The target is a tautomerase family protein from Hydrogenophaga: MPIIKFHVPDHPADDQALAQMADRIHEVCVGALQAQPDAIQLLIVPSRVLCGQPVYIEVLYREQPHRNAPVMAQLMQVLAAQSQAVFGATPRIRCIAVDQRLLHALH

The starting design is a 74-residue minibinder: SSEEEEEEYRSALEAIALLEESLEEAKTEDQYAFIEEMASMLLEEVENEELRRRIQELKDKAEKLRKKVAEAQG

Predicted complex (target, then binder):
């Protein structure tokens, strides 16, 4: 963790643009969240939007004392800027903190 | 401790700088609403009075601009 999913309707996106987005998001995850580089997972998930905003971003992250509102705000603002640049839309973002004592994971 | 206070201050400054950039580039109701929501989230946890004033000013400006855009489109 973090695991970041961009739910995006059919939108042609340039591979170079997606690579640049991934680099920017990886940078903020390492810098602001202090995530280990190999723990970051970023996905584009195709969607059919029946209601609500076209771009929805869900972040699952492990709760840590330093991952407070200012840290999460840095991540969310980078995500919104990248969504605007790549998909032309202001996203809806939901960040869900996971208590690691409740997380069952296979590496 | 003063190390934790310094880190919180620096982290809040970075978040505020991003908000300022976003507000300068924003043009749509959705962009202004996003800025207002981010400002509200920060005001719940940022305690430094100088930074709180800057965040509140950004929130107020975003709200004013959002309403102007809404009126122009209505």
């Amino acid at each position: 963790m973090p695991i970041i999913k961009f739910h995006v309707p059919d939108h042609p996106a340039d591979d170079q643009a997606l690579a640049q987005m991934a680099d920017r998001i990886h940078e903020v995850c390492v810098g602001a969240l202090q995530a280990q580089p190999d723990a970051i997972q970023l996905l584009i998930v195709p969607s059919r939007v029946l209601c609500g905003q076209p771009v929805y971003i869900e972040v699952l992250y492990r709760e840590q004392p330093h991952r407070n509102a200012p840290v999460m705000a840095q991540l969310m603002q980078v995500l919104a800027a990248q969504s605007q640049a790549v998909f032309g839309a202001t996203p809806r973002i939901r960040c869900i903190a996971v208590d690691q004592r409740l997380l069952h994971a296979l590496h | 401790s003063s190390e934790e206070e310094e880190e919180e201050y620096r982290s809040a400054l970075e978040a505020i700088a991003l908000l300022e950039e976003s507000l300068e580039e924003a043009k749509t109701e959705d962009q202004y609403a996003f800025i207002e929501e981010m400002a509200s989230m920060l005001l719940e946890e940022v305690e430094n009075e100088e930074l709180r004033r800057r965040i509140q000013e950004l929130k107020d400006k975003a709200e004013k601009l959002r309403k102007k855009v809404a009126e122009a489109q209505g």

The site centres on a target helix that carries Ala69, Pro70, Ala73, Gln74, Met76 and Gln77, with Thr90 and Ile93 nearby. Binder helices 1 and 2 lie against it. All structures and binding outcomes here are predictions from a modelled interface, not measurements. Each step makes substitutions in the template, the best binder so far, and is compared with it.

## Step 1

Binder Ala15, on helix 1, hydrogen-bonds through its backbone to target Gln77, and Glu45, on helix 2, bonds to the backbone of target Ala69. What does Ala15Ile + Glu45Arg do?

Result: The modelled interface deteriorates sharply, and the template stays. The binder cannot be placed reliably, so no contacts explain the loss.

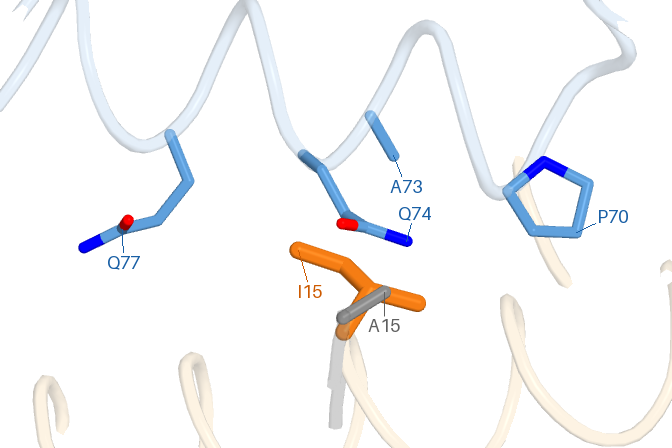
Ala15Ile, with the old side chain gray, the new one orange, and target Pro70, Ala73, Gln74 and Gln77 blue. These views use one predicted model apiece and draw its polar contacts as dashes; the description keeps to bonds found in a majority of the models.

## Step 2

On helix 2, binder Phe34 rests against target Gln77, Ala80 and Ile93. How does Phe34Leu fare?

Result: It is predicted to weaken binding and is dropped. Leu34 touches only target Thr90, suggesting that it is too small to span the patch the ring covers.

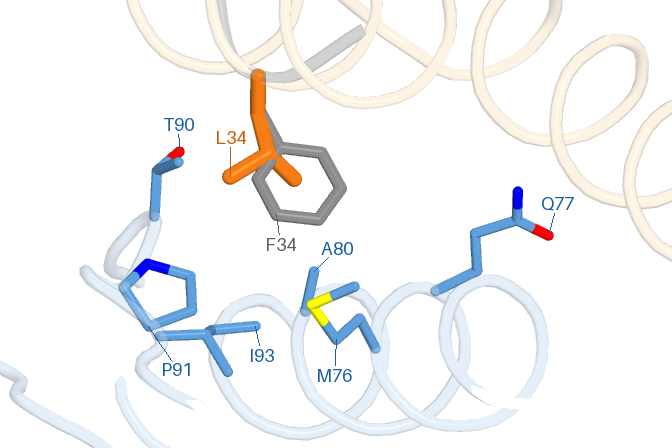
Phe34Leu beside target Gln77, Ala80, Thr90 and Ile93.

## Step 3

Binder Ser11, on helix 1, hydrogen-bonds to target Gln74 through both backbone and side chain. What follows from Ser11Leu?

Result: Predicted binding weakens greatly, so serine stays. Leu11 meets target Val71 instead. Binder Glu14 and Leu18 stop packing against target Gln74, though Glu14 gains a hydrogen bond to it. The added bulk probably shifts helix 1.

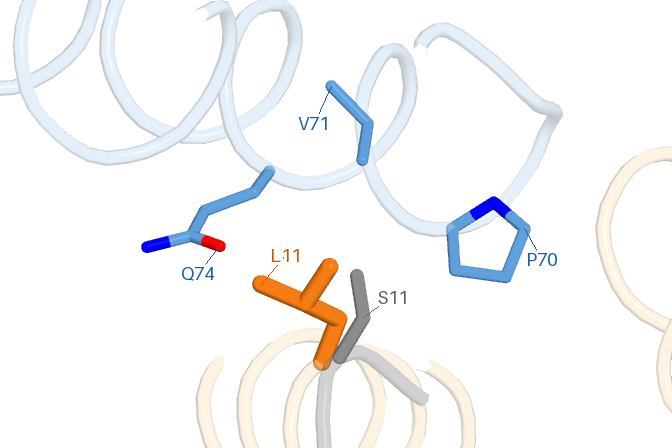
Ser11Leu near target Pro70, Val71 and Gln74.

## Step 4

On helix 2, binder Asp30 touches target Thr90, while Phe34 covers target Gln77, Ala80 and Ile93. What about Asp30Val + Phe34Ser?

Result: The modelled interface deteriorates badly, and the pair is discarded. Val30 still touches target Thr90, but Ser34 has no lasting partner. Target Gln77 loses its bonds to the binder backbone and gains one to binder Ser22. Losing the ring plausibly contributes, though neither substitution is isolated.

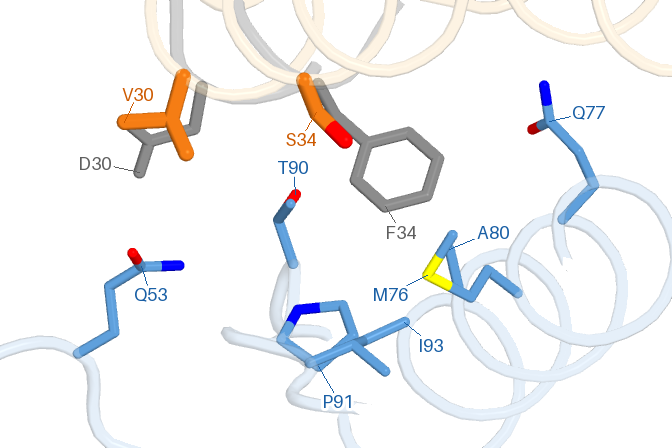
Asp30Val + Phe34Ser with target Gln77, Ala80, Thr90 and Ile93.

## Step 5

Binder Met38, on helix 2, lies against target Ala73, Met76 and Gln77, and Glu45 bonds to target Ala69. How does Met38Lys + Glu45Gln compare?

Result: The pair is predicted to weaken binding greatly and is set aside. No dependable arrangement emerges. Burying a lysine's charge may be costly, but Glu45Gln could also matter.

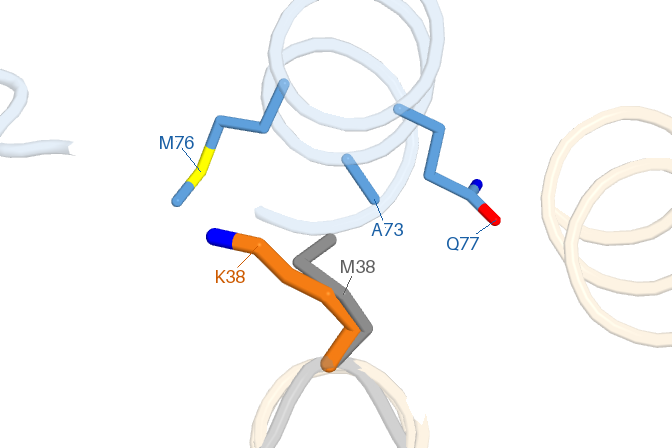
Met38Lys, overlaid on the template's pose, with target Ala73, Met76 and Gln77.

## Step 6

Further along helix 2, binder Met41 contacts target Ala69, Met72, Ala73 and Met76, and Leu42 contacts target Pro70 and Ala73. What comes of Met41Leu + Leu42Trp?

Result: The modelled interface deteriorates severely, and neither is kept. The binder's position is uncertain, so crowding by tryptophan is only a possibility.

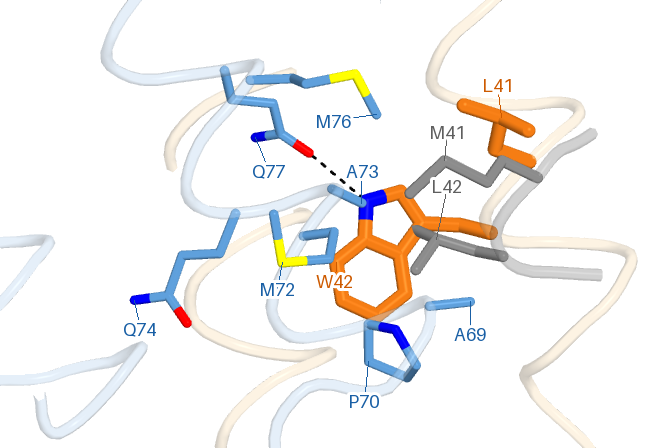
Met41Leu + Leu42Trp beside target Ala69, Pro70, Ala73 and Met76.

## Step 7

Binder Leu18, on helix 1, leans on target Gln74 and Gln77, and Leu42 on target Pro70 and Ala73. What does Leu18Val + Leu42Phe do?

Result: Predicted binding weakens sharply, and both leucines stay. No trustworthy pose appears. Shorter reach at 18, extra bulk at 42, or both may be responsible.

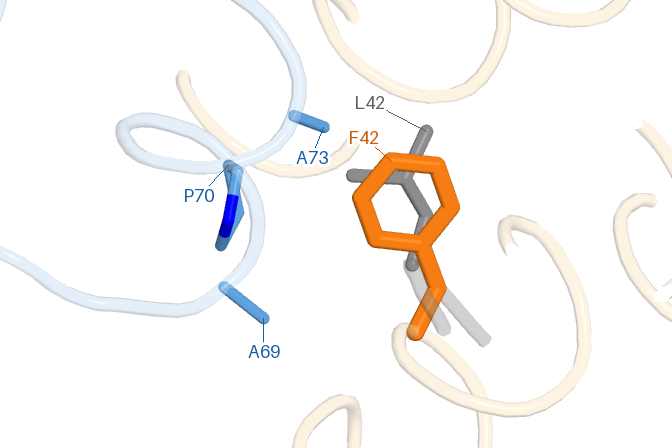
Leu42Phe near target Ala69, Pro70 and Ala73.

## Step 8

On helix 1, binder Glu7 has no lasting target contact, and Ser22 just grazes target Gln77. How does Glu7Gln + Ser22Asn fare?

Result: The pair is predicted to strengthen binding and enters the template. Asn22 hydrogen-bonds to target Gln77, while Gln7 brushes target Gln34. The new bond may help, but the two effects are not separated.

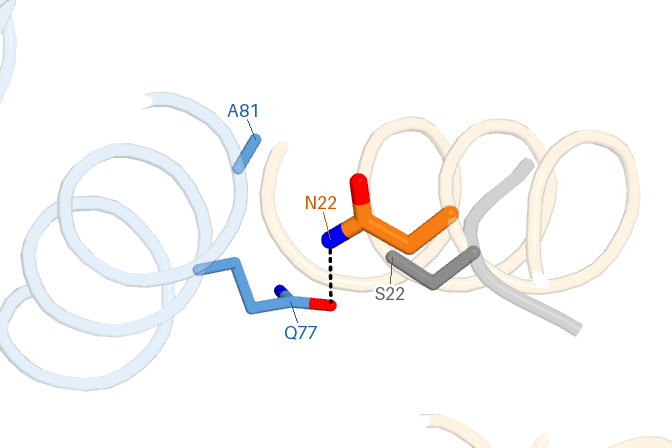
Ser22Asn with target Gln77 and Ala81.

## Step 9

Binder Ala33, on helix 2, has no regular partner on the target. What follows from Ala33Glu?

Result: Predicted binding is essentially unchanged, and the template keeps alanine. Glu33 finds no partner either, probably because it lies outside the interface.

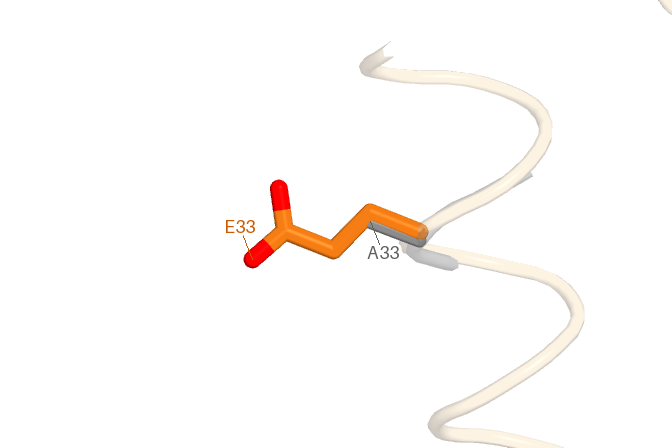
Ala33Glu, with no target residue close enough to draw.

## Step 10

Binder Glu14, on helix 1, touches target Gln74, and Met41 touches target Ala69, Met72, Ala73 and Met76. What about Glu14Asn + Met41Trp?

Result: The modelled interface deteriorates, so both are dropped. Asn14 still meets target Gln74, but Trp41 misses target Met72 and Ala73, and binder Glu45 loses its hydrogen bond. Binder Asn22 gains a bond to the target Gln77 backbone, and Phe34 reaches target Thr90. A rigid ring may fit less well than methionine, though Asn14 could contribute.

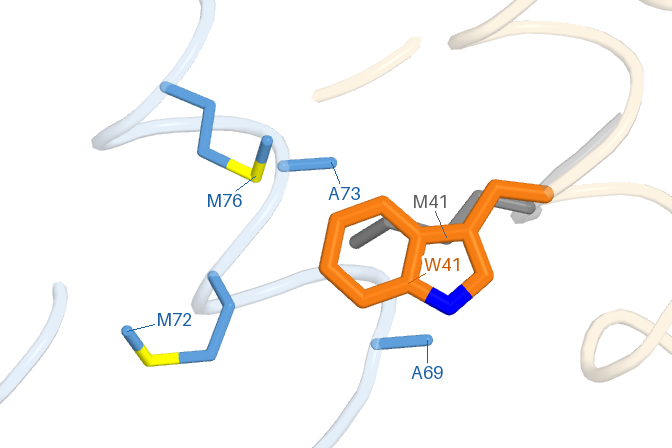
Met41Trp beside target Ala69, Met72, Ala73 and Met76.

## Step 11

On helix 1, binder Ala15 touches target Pro70, Leu19 touches target Gln77, and both backbones bond to that glutamine. How does Ala15Gln + Leu19Asp compare?

Result: It is predicted to weaken binding greatly and is discarded. The binder has no convincing placement. Bulk at 15 or buried charge at 19 might be responsible.

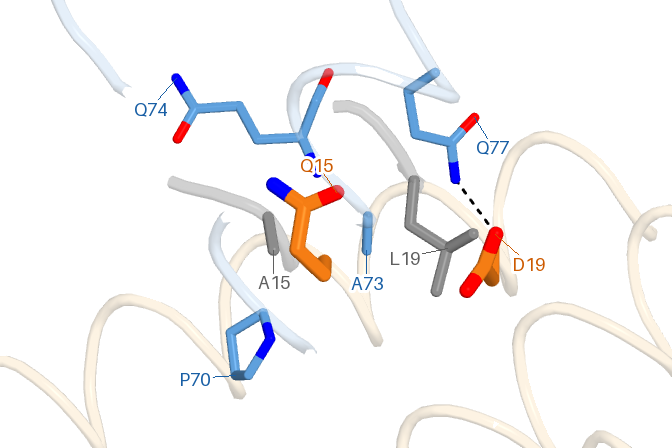
Ala15Gln + Leu19Asp with target Pro70, Ala73, Gln74 and Gln77.

## Step 12

Binder Ala15 contacts target Pro70 and Gln77, and binder Asn22 bonds to the latter. What does Ala15His + Asn22Thr do?

Result: The modelled interface deteriorates steeply, and the template stands. The pose is too uncertain to read, but histidine may lack room, and threonine may miss asparagine's bond.

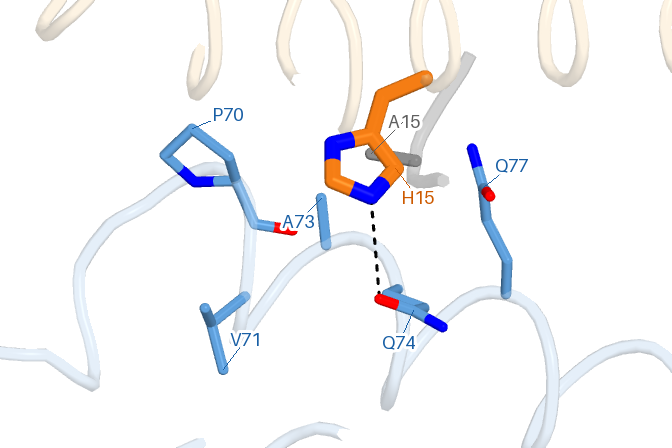
Ala15His near target Pro70, Ala73, Gln74 and Gln77.

## Step 13

Binder Ser11 and Asn22 hydrogen-bond to target Gln74 and Gln77, respectively. What comes of Ser11Leu + Asn22Thr?

Result: Predicted binding weakens greatly, and neither is kept. Both new residues only skim the target. Packing around target Gln74 loosens as in step 3, and binder Phe34 leaves target Ile93. That resemblance suggests Leu11 accounts for much of the loss.

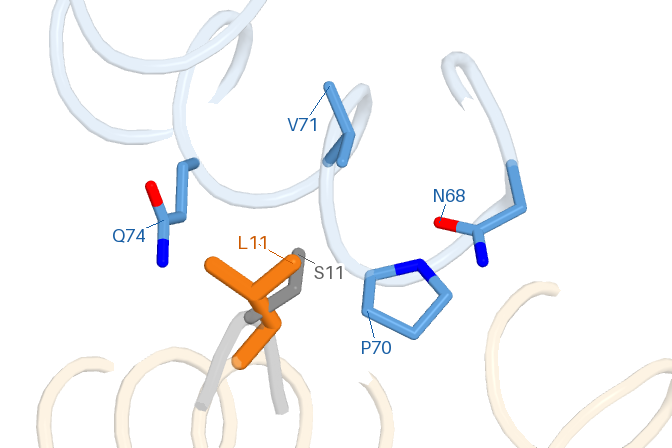
Ser11Leu with target Asn68, Pro70, Val71 and Gln74.

## Step 14

Binder Ala15 meets target Pro70 and Gln77, and Asp30 meets target Thr90. How does Ala15Gln + Asp30Glu fare?

Result: The modelled interface deteriorates sharply, so the template stays. Gln15 contacts target Pro70, Ala73 and Gln74, bonding to the last one's backbone. Glu30 adds target Gln53, and binder Glu37 forms a salt bridge with target Arg94. However, target Gln74 loses its bond to the binder Ser11 backbone and its packing with binder Glu14 and Leu18. The new contacts may come at the price of unseating helix 1.

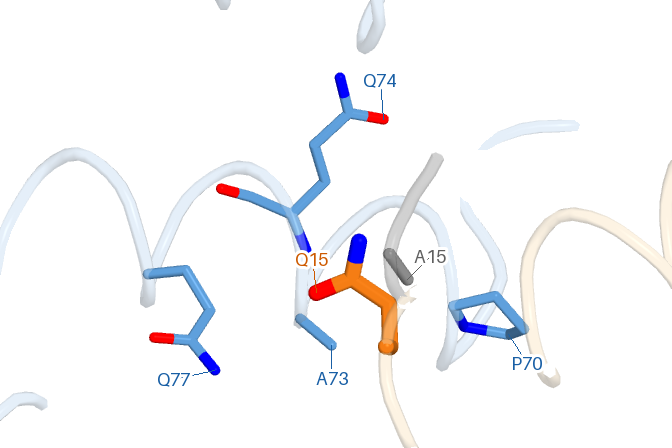
Ala15Gln beside target Pro70, Ala73, Gln74 and Gln77.

## Step 15

On helix 1, binder Ala12 grazes target Pro70, while Leu19 packs against and bonds to target Gln77. What about Ala12Asp + Leu19Tyr?

Result: The pair is predicted to weaken binding severely and is dropped. Without a reliable pose, charge beside the proline and crowding by tyrosine remain guesses.

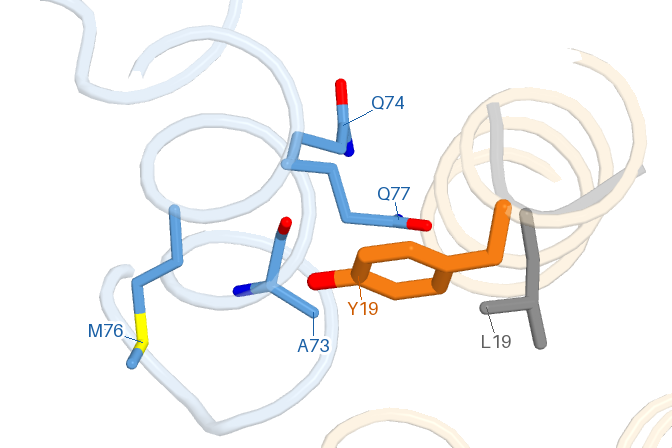
Leu19Tyr, overlaid on the template's pose, with target Ala73, Gln74, Met76 and Gln77.

## Step 16

Binder Ser11 bonds to target Gln74 through its hydroxyl and its backbone. What follows from Ser11Ala?

Result: The modelled interface holds about level, and the template is unchanged. Ala11 retains the backbone bond, so the hydroxyl appears dispensable. Leucine's problem here is probably size.

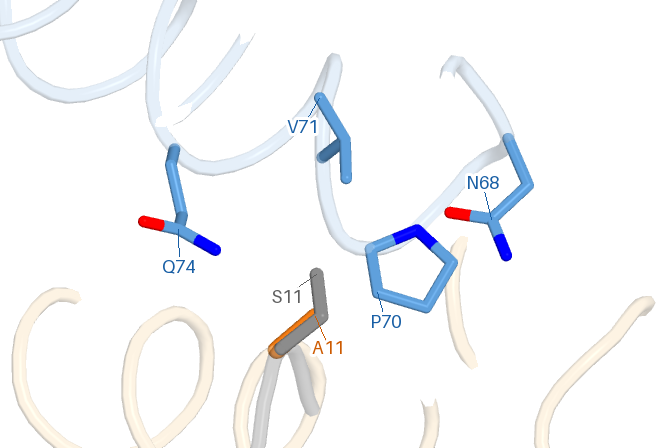
Ser11Ala near target Asn68, Pro70, Val71 and Gln74.

## Step 17

Binder Ser11 bonds to target Gln74, and Ala12 lightly touches target Pro70. What does Ser11Ala + Ala12Thr do?

Result: The modelled interface improves, and both join the template. Each residue now rests on target Pro70, and Ala11 keeps the backbone bond. Since Ser11Ala alone is neutral, threonine's greater reach likely supplies the gain, at least alongside Ala11.

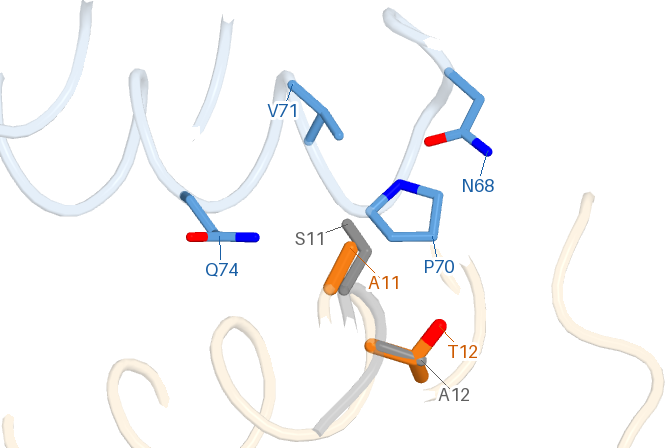
Ser11Ala + Ala12Thr with target Asn68, Pro70, Val71 and Gln74.

## Step 18

Binder Asp30 sits against target Thr90. How does Asp30Ser compare?

Result: Predicted binding stays about the same, and aspartate is retained. Ser30 keeps that contact, although binder Thr12 no longer packs against target Pro70. The charge at 30 seems unnecessary.

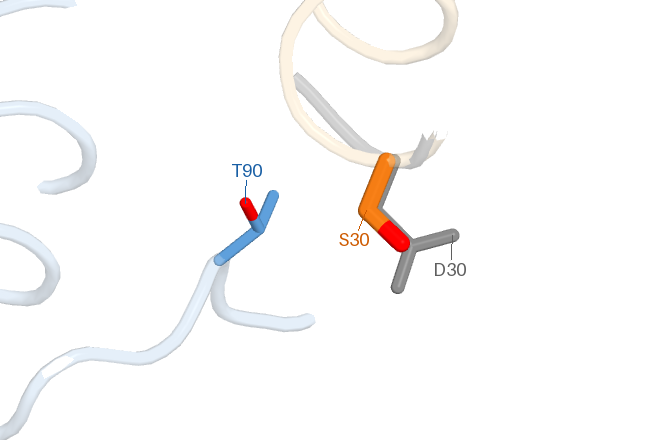
Asp30Ser beside target Thr90.

## Step 19

Binder Glu8, on helix 1, only brushes target Asn68. What comes of Glu8Phe?

Result: It is predicted to strengthen binding and enters the template. Phe8 lies against target Asn68 and Pro70. Binder Gln7 now touches target His66 and bonds to target Asn68, while binder Glu45 loses its hydrogen bond. The ring probably suits proline's nonpolar surface better than a carboxylate does.

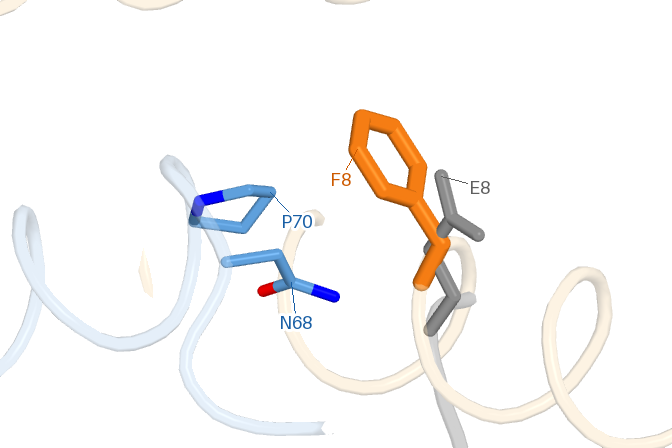
Glu8Phe with target Asn68 and Pro70.

## What the target wants

The best design overall is: SSEEEEQFYRATLEAIALLEENLEEAKTEDQYAFIEEMASMLLEEVENEELRRRIQELKDKAEKLRKKVAEAQG

It carries Glu7Gln + Glu8Phe + Ser11Ala + Ala12Thr + Ser22Asn. Its interface is modelled with confidence, and its predicted binding is far stronger than that of the starting design.

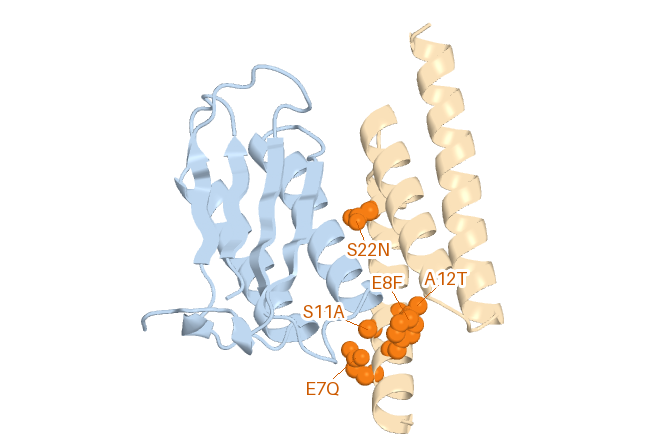
The final complex, with the target pale blue, the binder pale orange and side chains that differ from the start as orange spheres.

On binder helix 1, the predictions favor small residues at 11 and 15 and leucines at 18 and 19. These seem to let the backbone approach target Gln74 and Gln77 closely enough to hydrogen-bond. Near target Pro70, they favor an aromatic ring at binder position 8 and threonine at 12. Amides at 7 and 22 are favored as a pair, although only Gln7 is among the final contacts.

On binder helix 2, the predictions favor a hydrophobic strip: Phe34 toward target Ala80 and Ile93, with flexible methionines at 38 and 41 and leucine at 42 around target Ala73. Binder positions 30 and 33 each tolerate the one substitution tried there alone.

The predictions argue most directly against bulk at binder position 11 and against losing the ring at 34. Larger residues at 15, charges at 12, 19 or 38, and aromatic rings at 19, 41 or 42 also appear only in designs with weaker predicted binding, though always alongside a second substitution. Overall, they favor preserving the close-fitting centre and adding contacts at its edges.